# Tuning an antibody against a cyanobacterial regulator

The starting design is an antibody Fv that sits across several helices of a putative transcriptional regulator from Cyanobacteriota, with both its heavy and light chains in contact.

Target: MPMINKVKSLVDARGISVYQFRKDTGVAQTTAYGLYNNPQHLPSIRVLERICDAYNIQPNDVVERVTWNQYQDIDSLA

Starting design: VH: EVQLVQSGAEVKKPGESLKISCKGSGYTFTKYWLGWVRQMPGKGLEWMGMIYPWDSETYYSEKFKVQVTISADKSISTAYLQWSSLKASDTAMYYCARRLPTNSDDYGYWGQGTLVTVSS VL: DIVMTQTPLSLSVTPGQPASISCRSSQSVLLDPNIDGLHWYLQKPGQSPQLLIYEASKRASGVPDRFSGSGSGTDFTLKISRVEAEDVGVYYCMQMLNDRGTFGQGTKVEIK

Computed backbone of the complex, before any changes:
């Protein structure tokens, strides 16, 4: 089963901008916007660590295993 | 107090290797992007690249990406700029710089510079 | 690469008079809806560069209020309301869009 990132949900739930997310985590600009805009884009383990450290959260708060139908629905909406 | 202290001036010959350093103190070295900037004699500033010292994620200017290597040793809070084979055109002042405390895209803190002279 | 073009390249100013430096980018440097990734630096003679203005209009700590930045998108301006002798040096604009930085050519400011 494929995985997606939850960065958009994380950022939106906190009421912050992607710019603020980038400042909080130290994630590079292209990576931060890539994750926010594309749920099918996965963070590297090092990027995942930065996000978890910034917000004191677990990997499953940042990525999620989904069904193939859910994955394809995300792609069709993008 | 945030300080970036660079290694001393270098006089080299074409073809030699060189590694210059930038040591950060007064802050958590691994949490801030650190950049390198070149200034050729009598010329303007040129952005060379940057590194995130926690995991060594690195970005280069297209101009410099095959000419230099940017690295860091987080255990000693030190970043490096390295040439495998120097050219006379590498003669310049080299600065390291760190972003402001909010980790914005600007450079709020600068090292004192390292003068590199490459001559036959 | 994003090209940053400064005008003028040299400026001679009578002490106490205003100065204005223009910076134009080859493409928009907007990071977020209200955040322009455009920064201004001063390099005084014999010194390392120092940050003056970040994100187009925000003064760095310790920078006098006679320095102001404005503009958005592709066109930016640094203004010095009353030039002092200590303001002599080369002024650079700089952007960092897409994790790639570029500086303008520099504007040399002198006192006449």
């Amino acid at each position: 089963m494929p995985m997606i990132n939850k960065v958009k949900s994380l950022v939106d739930a906190r009421g912050i901008s992607v710019y603020q997310f980038r400042k909080d985590t130290g994630v590079a600009q292209t990576t931060a916007y890539g994750l926010y805009n594309n749920p099918q884009h996965l963070p590297s383990i090092r990027v995942l660590e930065r996000i978890c450290d910034a917000y004191n959260i677990q990997p499953n708060d940042v990525v999620e295993r989904v069904t193939w139908n859910q994955y394809q629905d995300i792609d069709s909406l993008a | 107090e945030v300080q970036l202290v660079q290694s001393g001036a270098e006089v080299k010959k074409p073809g030699e290797s060189l590694k210059i350093s930038c040591k950060g103190s007064g802050y958590t070295f691994t949490k801030y992007w650190l950049g390198w900037v070149r200034q050729m004699p009598g010329k303007g500033l040129e952005w060379m690249g940057m590194i995130y010292p926690w995991d060594s994620e690195t970005y280069y200017s297209e101009k410099f990406k095959v000419q230099v290597t940017i690295s860091a040793d987080k255990s000693i809070s030190t970043a490096y700029l390295q040439w495998s084979s120097l050219k006379a055109s590498d003669t310049a002042m080299y600065y390291c710089a760190r972003r402001l405390p909010t980790n914005s895209d600007d450079y709020g803190y600068w090292g004192q510079g390292t003068l590199v002279t490459v001559s036959s | 690469d994003i090209v940053m073009t400064q005008t003028p390249l040299s400026l001679s100013v009578t002490p106490g008079q205003p100065a204005s430096i223009s910076c134009r980018s080859s493409q928009s440097v907007l990071l977020d809806p209200n955040i322009d990734g455009l920064h201004w630096y001063l390099q005084k003679p014999g010194q390392s560069p120092q940050l003056l203005i970040y994100e187009a209009s925000k003064r760095a700590s310790g920078v006098p209020d006679r320095f102001s930045g404005s503009g958005s998108g592709t066109d930016f301006t640094l203004k010095i309301s009353r030039v002092e002798a200590e303001d002599v040096g080369v002024y650079y604009c700089m952007q960092m869009l897409n994790d790639r930085g570029t500086f303008g050519q520099g504007t040399k400011v002198e006192i006449k």

Numbering runs sequentially along each chain, and antibody residues are labelled heavy or light. CDR-H2 faces the target's charged R46, E49 and R50, while heavy W33 lies against the target loop at G26 and A28. CDR-H3 approaches target R22, CDR-L1 gathers around target Y19 and Y33, and CDR-L3 meets target Q29 and T30.

All structures and outcomes here are computed, not measured. Each variant is built on the best design so far, called the template.

## Aromatic and acidic contacts in both chains

The first variant is heavy W54→E/D105→G. The tryptophan hydrogen-bonds to target E49, and the aspartate forms a salt bridge with target R22. If these edits are applied, predicted binding goes down. No reliable pose emerges, though a glutamate beside target E49 would plausibly be repelled.

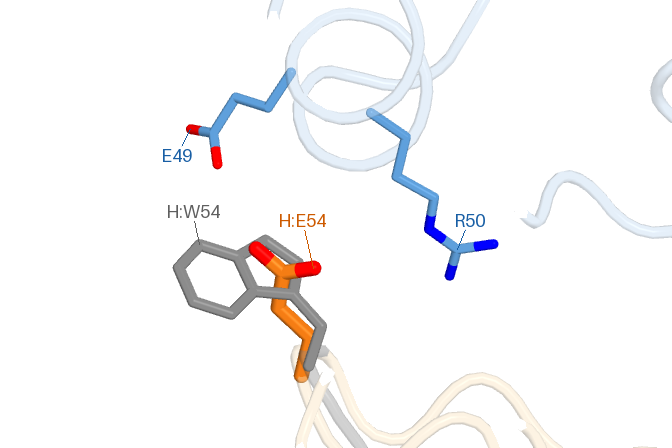
Heavy W54→E near target E49 and R50, with the old side chain gray, the new one orange and target residues blue. The close-ups each come from a single predicted structure, whose polar contacts are dashed; the description keeps to bonds found in a majority of the models.

Next is heavy Y52→F/light D32→N. The tyrosine rests against target G26 and R50, while the aspartate hydrogen-bonds to target S17, Y33 and the Y19 backbone. Judged against the template, this variant's modelled hold is far looser. Its placement is uncertain, so the missing hydroxyl, the missing charge or both could be responsible.

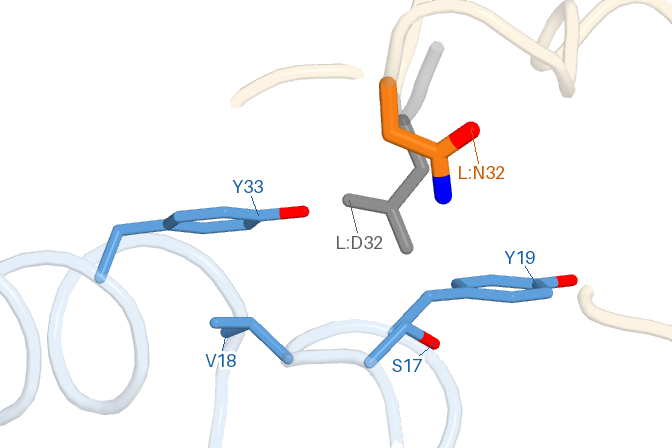
Light D32→N, laid onto the template's pose, with target S17, V18, Y19 and Y33.

Light D32→E/N98→L lengthens that same aspartate and replaces an asparagine whose backbone bonds to target Q29. Introduce the pair and you get essentially no shift in predicted binding, so the template stays. The glutamate keeps the old bonds and reaches the target's V18 backbone. The leucine keeps its backbone bond and touches target T30, but light L31 loses its bond to target Y33. Gains and losses may cancel.

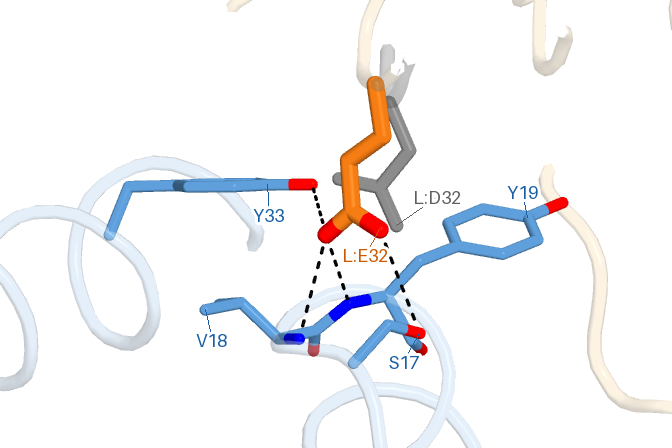
Light D32→E among target S17, V18, Y19 and Y33.

In heavy D55→Q/light L31→M, the outgoing aspartate contacts target R46 and pairs with R50, and the leucine leans on target Y19. With these edits, binding is expected to fall. There is no dependable structure to inspect, but removing an acid from beside the target's arginines is a likely cost.

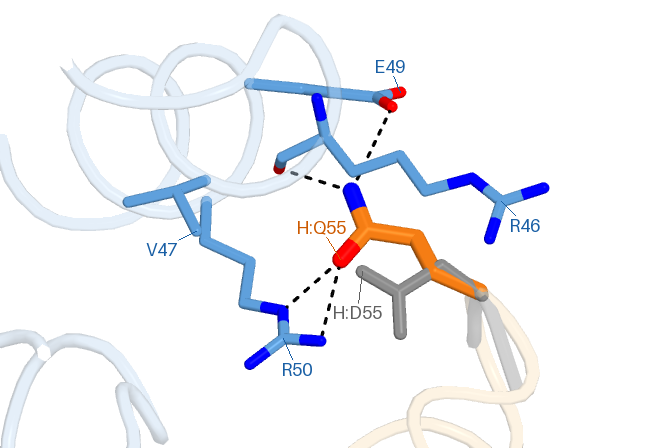
Heavy D55→Q with target R46, V47, E49 and R50.

## The heavy loops and the target's charged helices

Heavy R99→E/N103→S changes an arginine lying near target R22 and an asparagine that grazes target K23. Compared with the template, the predicted hold is firmer, and this variant becomes the template. Neither new side chain makes much contact, but backbone hydrogen bonds appear from heavy T102 to target K23, heavy S104 to target Y19, and light M96 to target Q29. Relieving charge repulsion may let the loops settle closer.

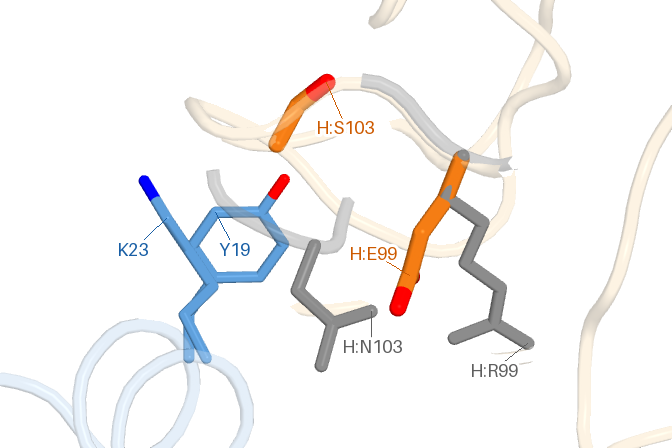
Heavy R99→E/N103→S near target Y19 and K23, with the old binder laid onto the new pose.

Heavy W54→R/S104→P replaces the tryptophan bonded to target E49 and the serine bonded to target Y19. Make these edits and the result is a large improvement in predicted binding, so both carry forward. The arginine forms salt bridges with target E49 and D53, and the proline nestles against target Y19, R22 and K23. Better charge matching and a stiffer loop could each contribute.

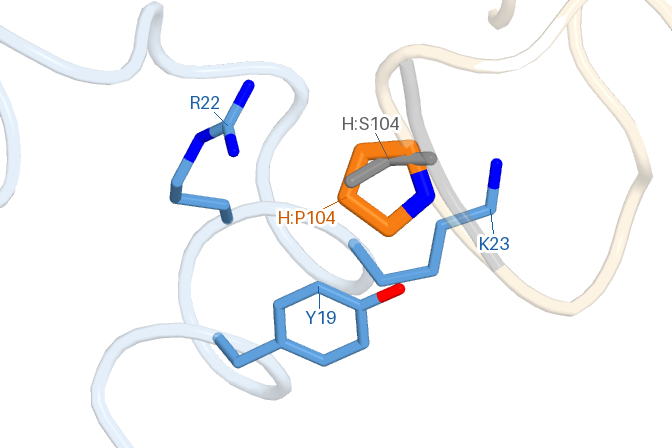
Heavy S104→P beside target Y19, R22 and K23.

## Around target Q29, T30 and Y33

Heavy D105→N/light D99→N turns acids into amides. The first pairs with target R22, and the second hydrogen-bonds to target T30 and the backbone of Q29 and T30. If both are changed, computed binding drops sharply. The salt bridge becomes a hydrogen bond, while light N99 keeps the old bonds. Neutral partners may simply make weaker bonds, particularly with backbone NH groups.

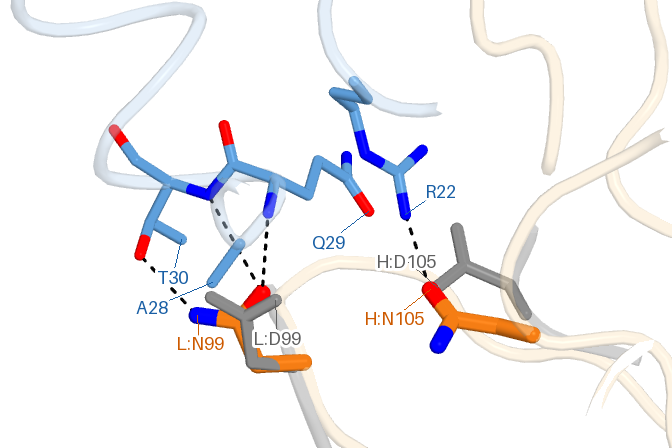
Heavy D105→N/light D99→N with target R22, A28, Q29 and T30.

Light L31→I/L97→F alters one leucine that contacts target Y19 and Y33 and another that only brushes target Q29. Against the template, the modelled hold is neither firmer nor looser, and the edits are not kept. The isoleucine lies against target Q29 and Y33, while the phenylalanine stays peripheral. Both sites seem to tolerate these hydrophobic swaps.

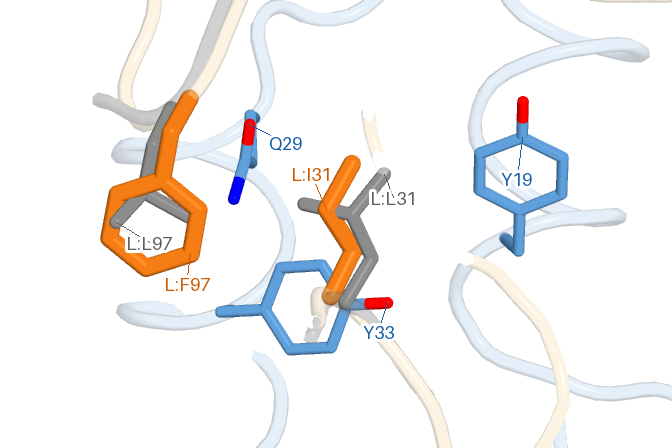
Light L31→I/L97→F near target Y19, Q29 and Y33.

Heavy Y52→R/light D32→L revisits the tyrosine against target G26 and R50 and the aspartate bonded to target Y19 and Y33. Introduce them and you get a steep decline in predicted binding. The pose is unresolved, but arginine would probably repel target R50, and a leucine side chain cannot hydrogen-bond.

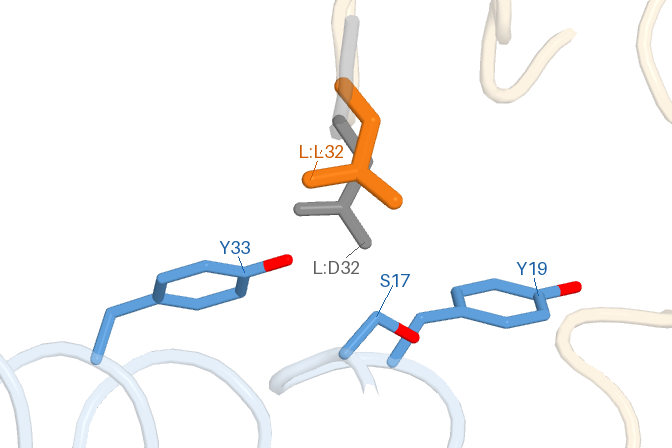
Light D32→L, laid onto the template's pose, with target S17, Y19 and Y33.

## CDR-H3 along target Y19, R22 and K23

In heavy T102→L/S103→N, the threonine skims target K23 and the serine's backbone bonds to it. Apply these edits and binding is predicted to go down. Both replacements make only glancing contact, and the backbone bond disappears. A small residue at heavy 103 may help the loop lie close.

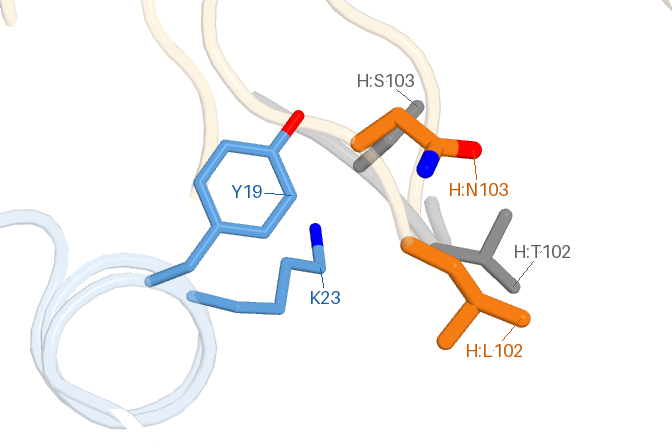
Heavy T102→L/S103→N near target Y19 and K23.

Heavy D105→Y/light D32→E changes the aspartate paired with target R22 and the one bonded to target Y19 and Y33. Judged against the template, the computed hold is firmer, making this the new template. The tyrosine lies against target Q29 and bonds to its backbone. The glutamate keeps the aspartate's bonds and presses against target Y33. The R22 salt bridge thus looks dispensable. Light D32→E earlier belonged to a neutral pair, but neither variant isolates its effect.

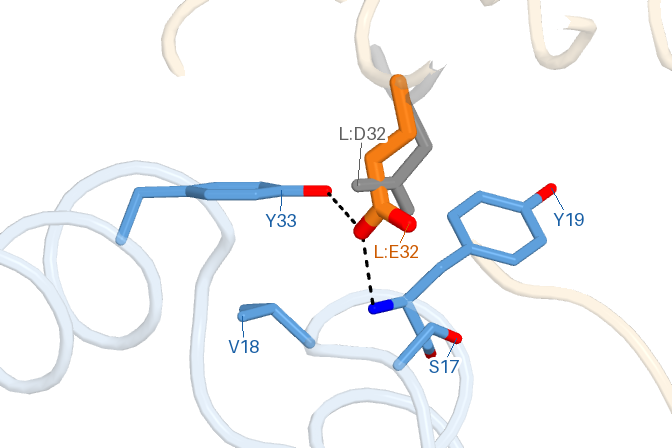
Light D32→E with target S17, V18, Y19 and Y33.

Heavy S103→Y/P104→R replaces the serine touching target Y19 and K23 and the proline fitted against target Y19, R22 and K23. Introducing them brings a decline in expected binding. The arginine bonds to the target's K23 backbone, but the tyrosine hardly engages, and heavy E99 and L100 lose the links they have to K23 in the template. The added bulk probably displaces the loop.

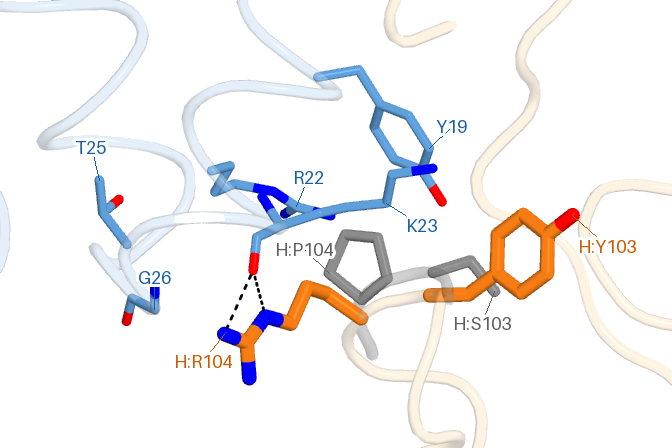
Heavy S103→Y/P104→R with target Y19, R22, K23, T25 and G26.

## The G26 loop and its flanking helices

Heavy Y52→H/D55→N edits the tyrosine lying against target G26 and R50 and the aspartate paired with that arginine. If these edits are made, predicted binding falls a long way. Both new residues hydrogen-bond to target R50, but the aspartate's salt bridge is gone, and heavy E99 and L100 release target K23. Hydrogen bonds seem a poor substitute for the larger ring and negative charge together.

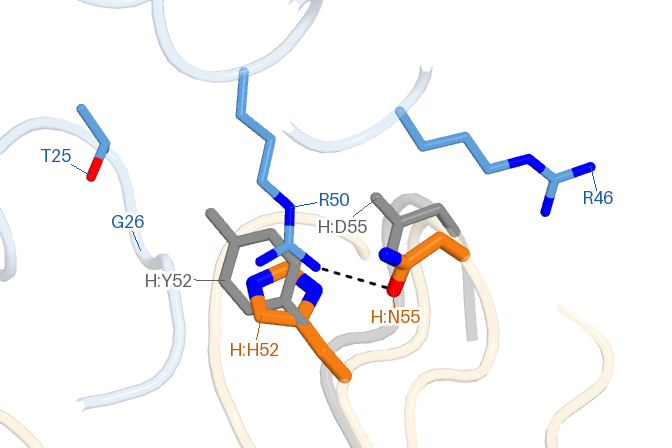
Heavy Y52→H/D55→N near target T25, G26, R46 and R50.

Heavy P104→D/light I35→W swaps the proline against target Y19, R22 and K23 and an isoleucine touching target Y19. Relative to the template, the modelled hold is looser. The aspartate gains a salt bridge to target R22 and a bond to Q29, and the tryptophan still meets Y19. However, heavy S103, light L31 and light E55 lose their snug contact with that ring, which may outweigh the polar gains.

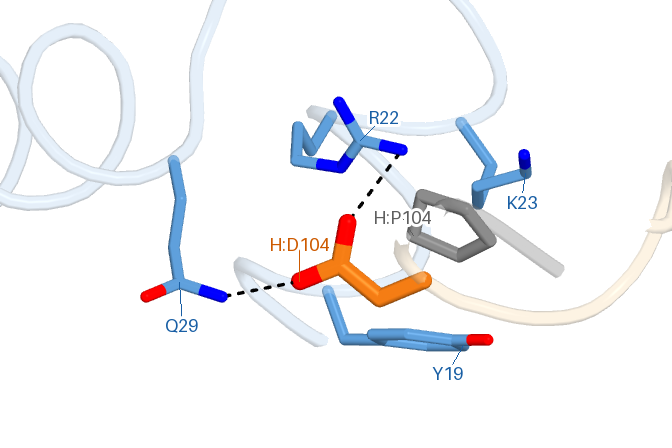
Heavy P104→D with target Y19, R22, K23 and Q29.

In heavy W33→L/E99→W, the original tryptophan bonds to the target's G26 backbone and covers A28, while the glutamate pairs with target K23. Introduce these edits and you get a large decline in predicted binding. No trustworthy pose remains to explain it, though neither replacement can reproduce the old polar interaction.

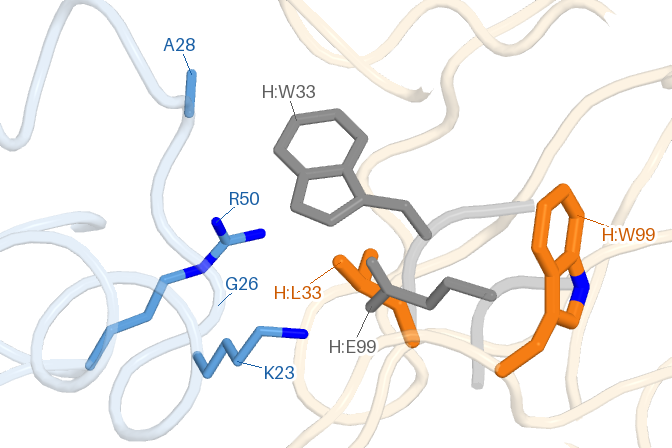
Heavy W33→L/E99→W near target K23, G26, A28 and R50.

## What this target wants

The best design carries heavy W54→R/R99→E/N103→S/S104→P/D105→Y and light D32→E. It is predicted to bind far better than the start, with a confidently modelled interface.

Final design: VH: EVQLVQSGAEVKKPGESLKISCKGSGYTFTKYWLGWVRQMPGKGLEWMGMIYPRDSETYYSEKFKVQVTISADKSISTAYLQWSSLKASDTAMYYCARELPTSPYDYGYWGQGTLVTVSS VL: DIVMTQTPLSLSVTPGQPASISCRSSQSVLLEPNIDGLHWYLQKPGQSPQLLIYEASKRASGVPDRFSGSGSGTDFTLKISRVEAEDVGVYYCMQMLNDRGTFGQGTKVEIK

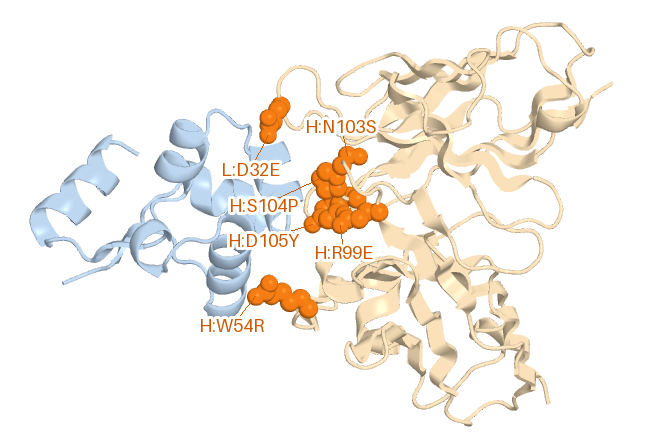
The final complex, with the target pale blue, the binder pale orange and side chains that differ from the start as orange spheres.

Because edits come in pairs, preferences at single positions are inferences. The predictions favor matching charge locally: arginine at heavy 54 for target E49 and D53, acids at heavy 55 and 57 for target R50, and glutamate at heavy 99 for target K23. They also favor acids where the target offers its backbone, with aspartate or glutamate at light 32 and aspartate at light 99.

For shape, they favor the aromatic heavy W33, Y52 and Y105 along target G26 to Q29, compact serine and proline at heavy 103 and 104, and moderate hydrophobic side chains at light 31 and 35 around target Y19.

The changes to avoid, on these predictions, are placing like charges together, neutralizing the acids at heavy 55, light 32 or light 99, replacing heavy W33 or Y52, and crowding the tip of CDR-H3.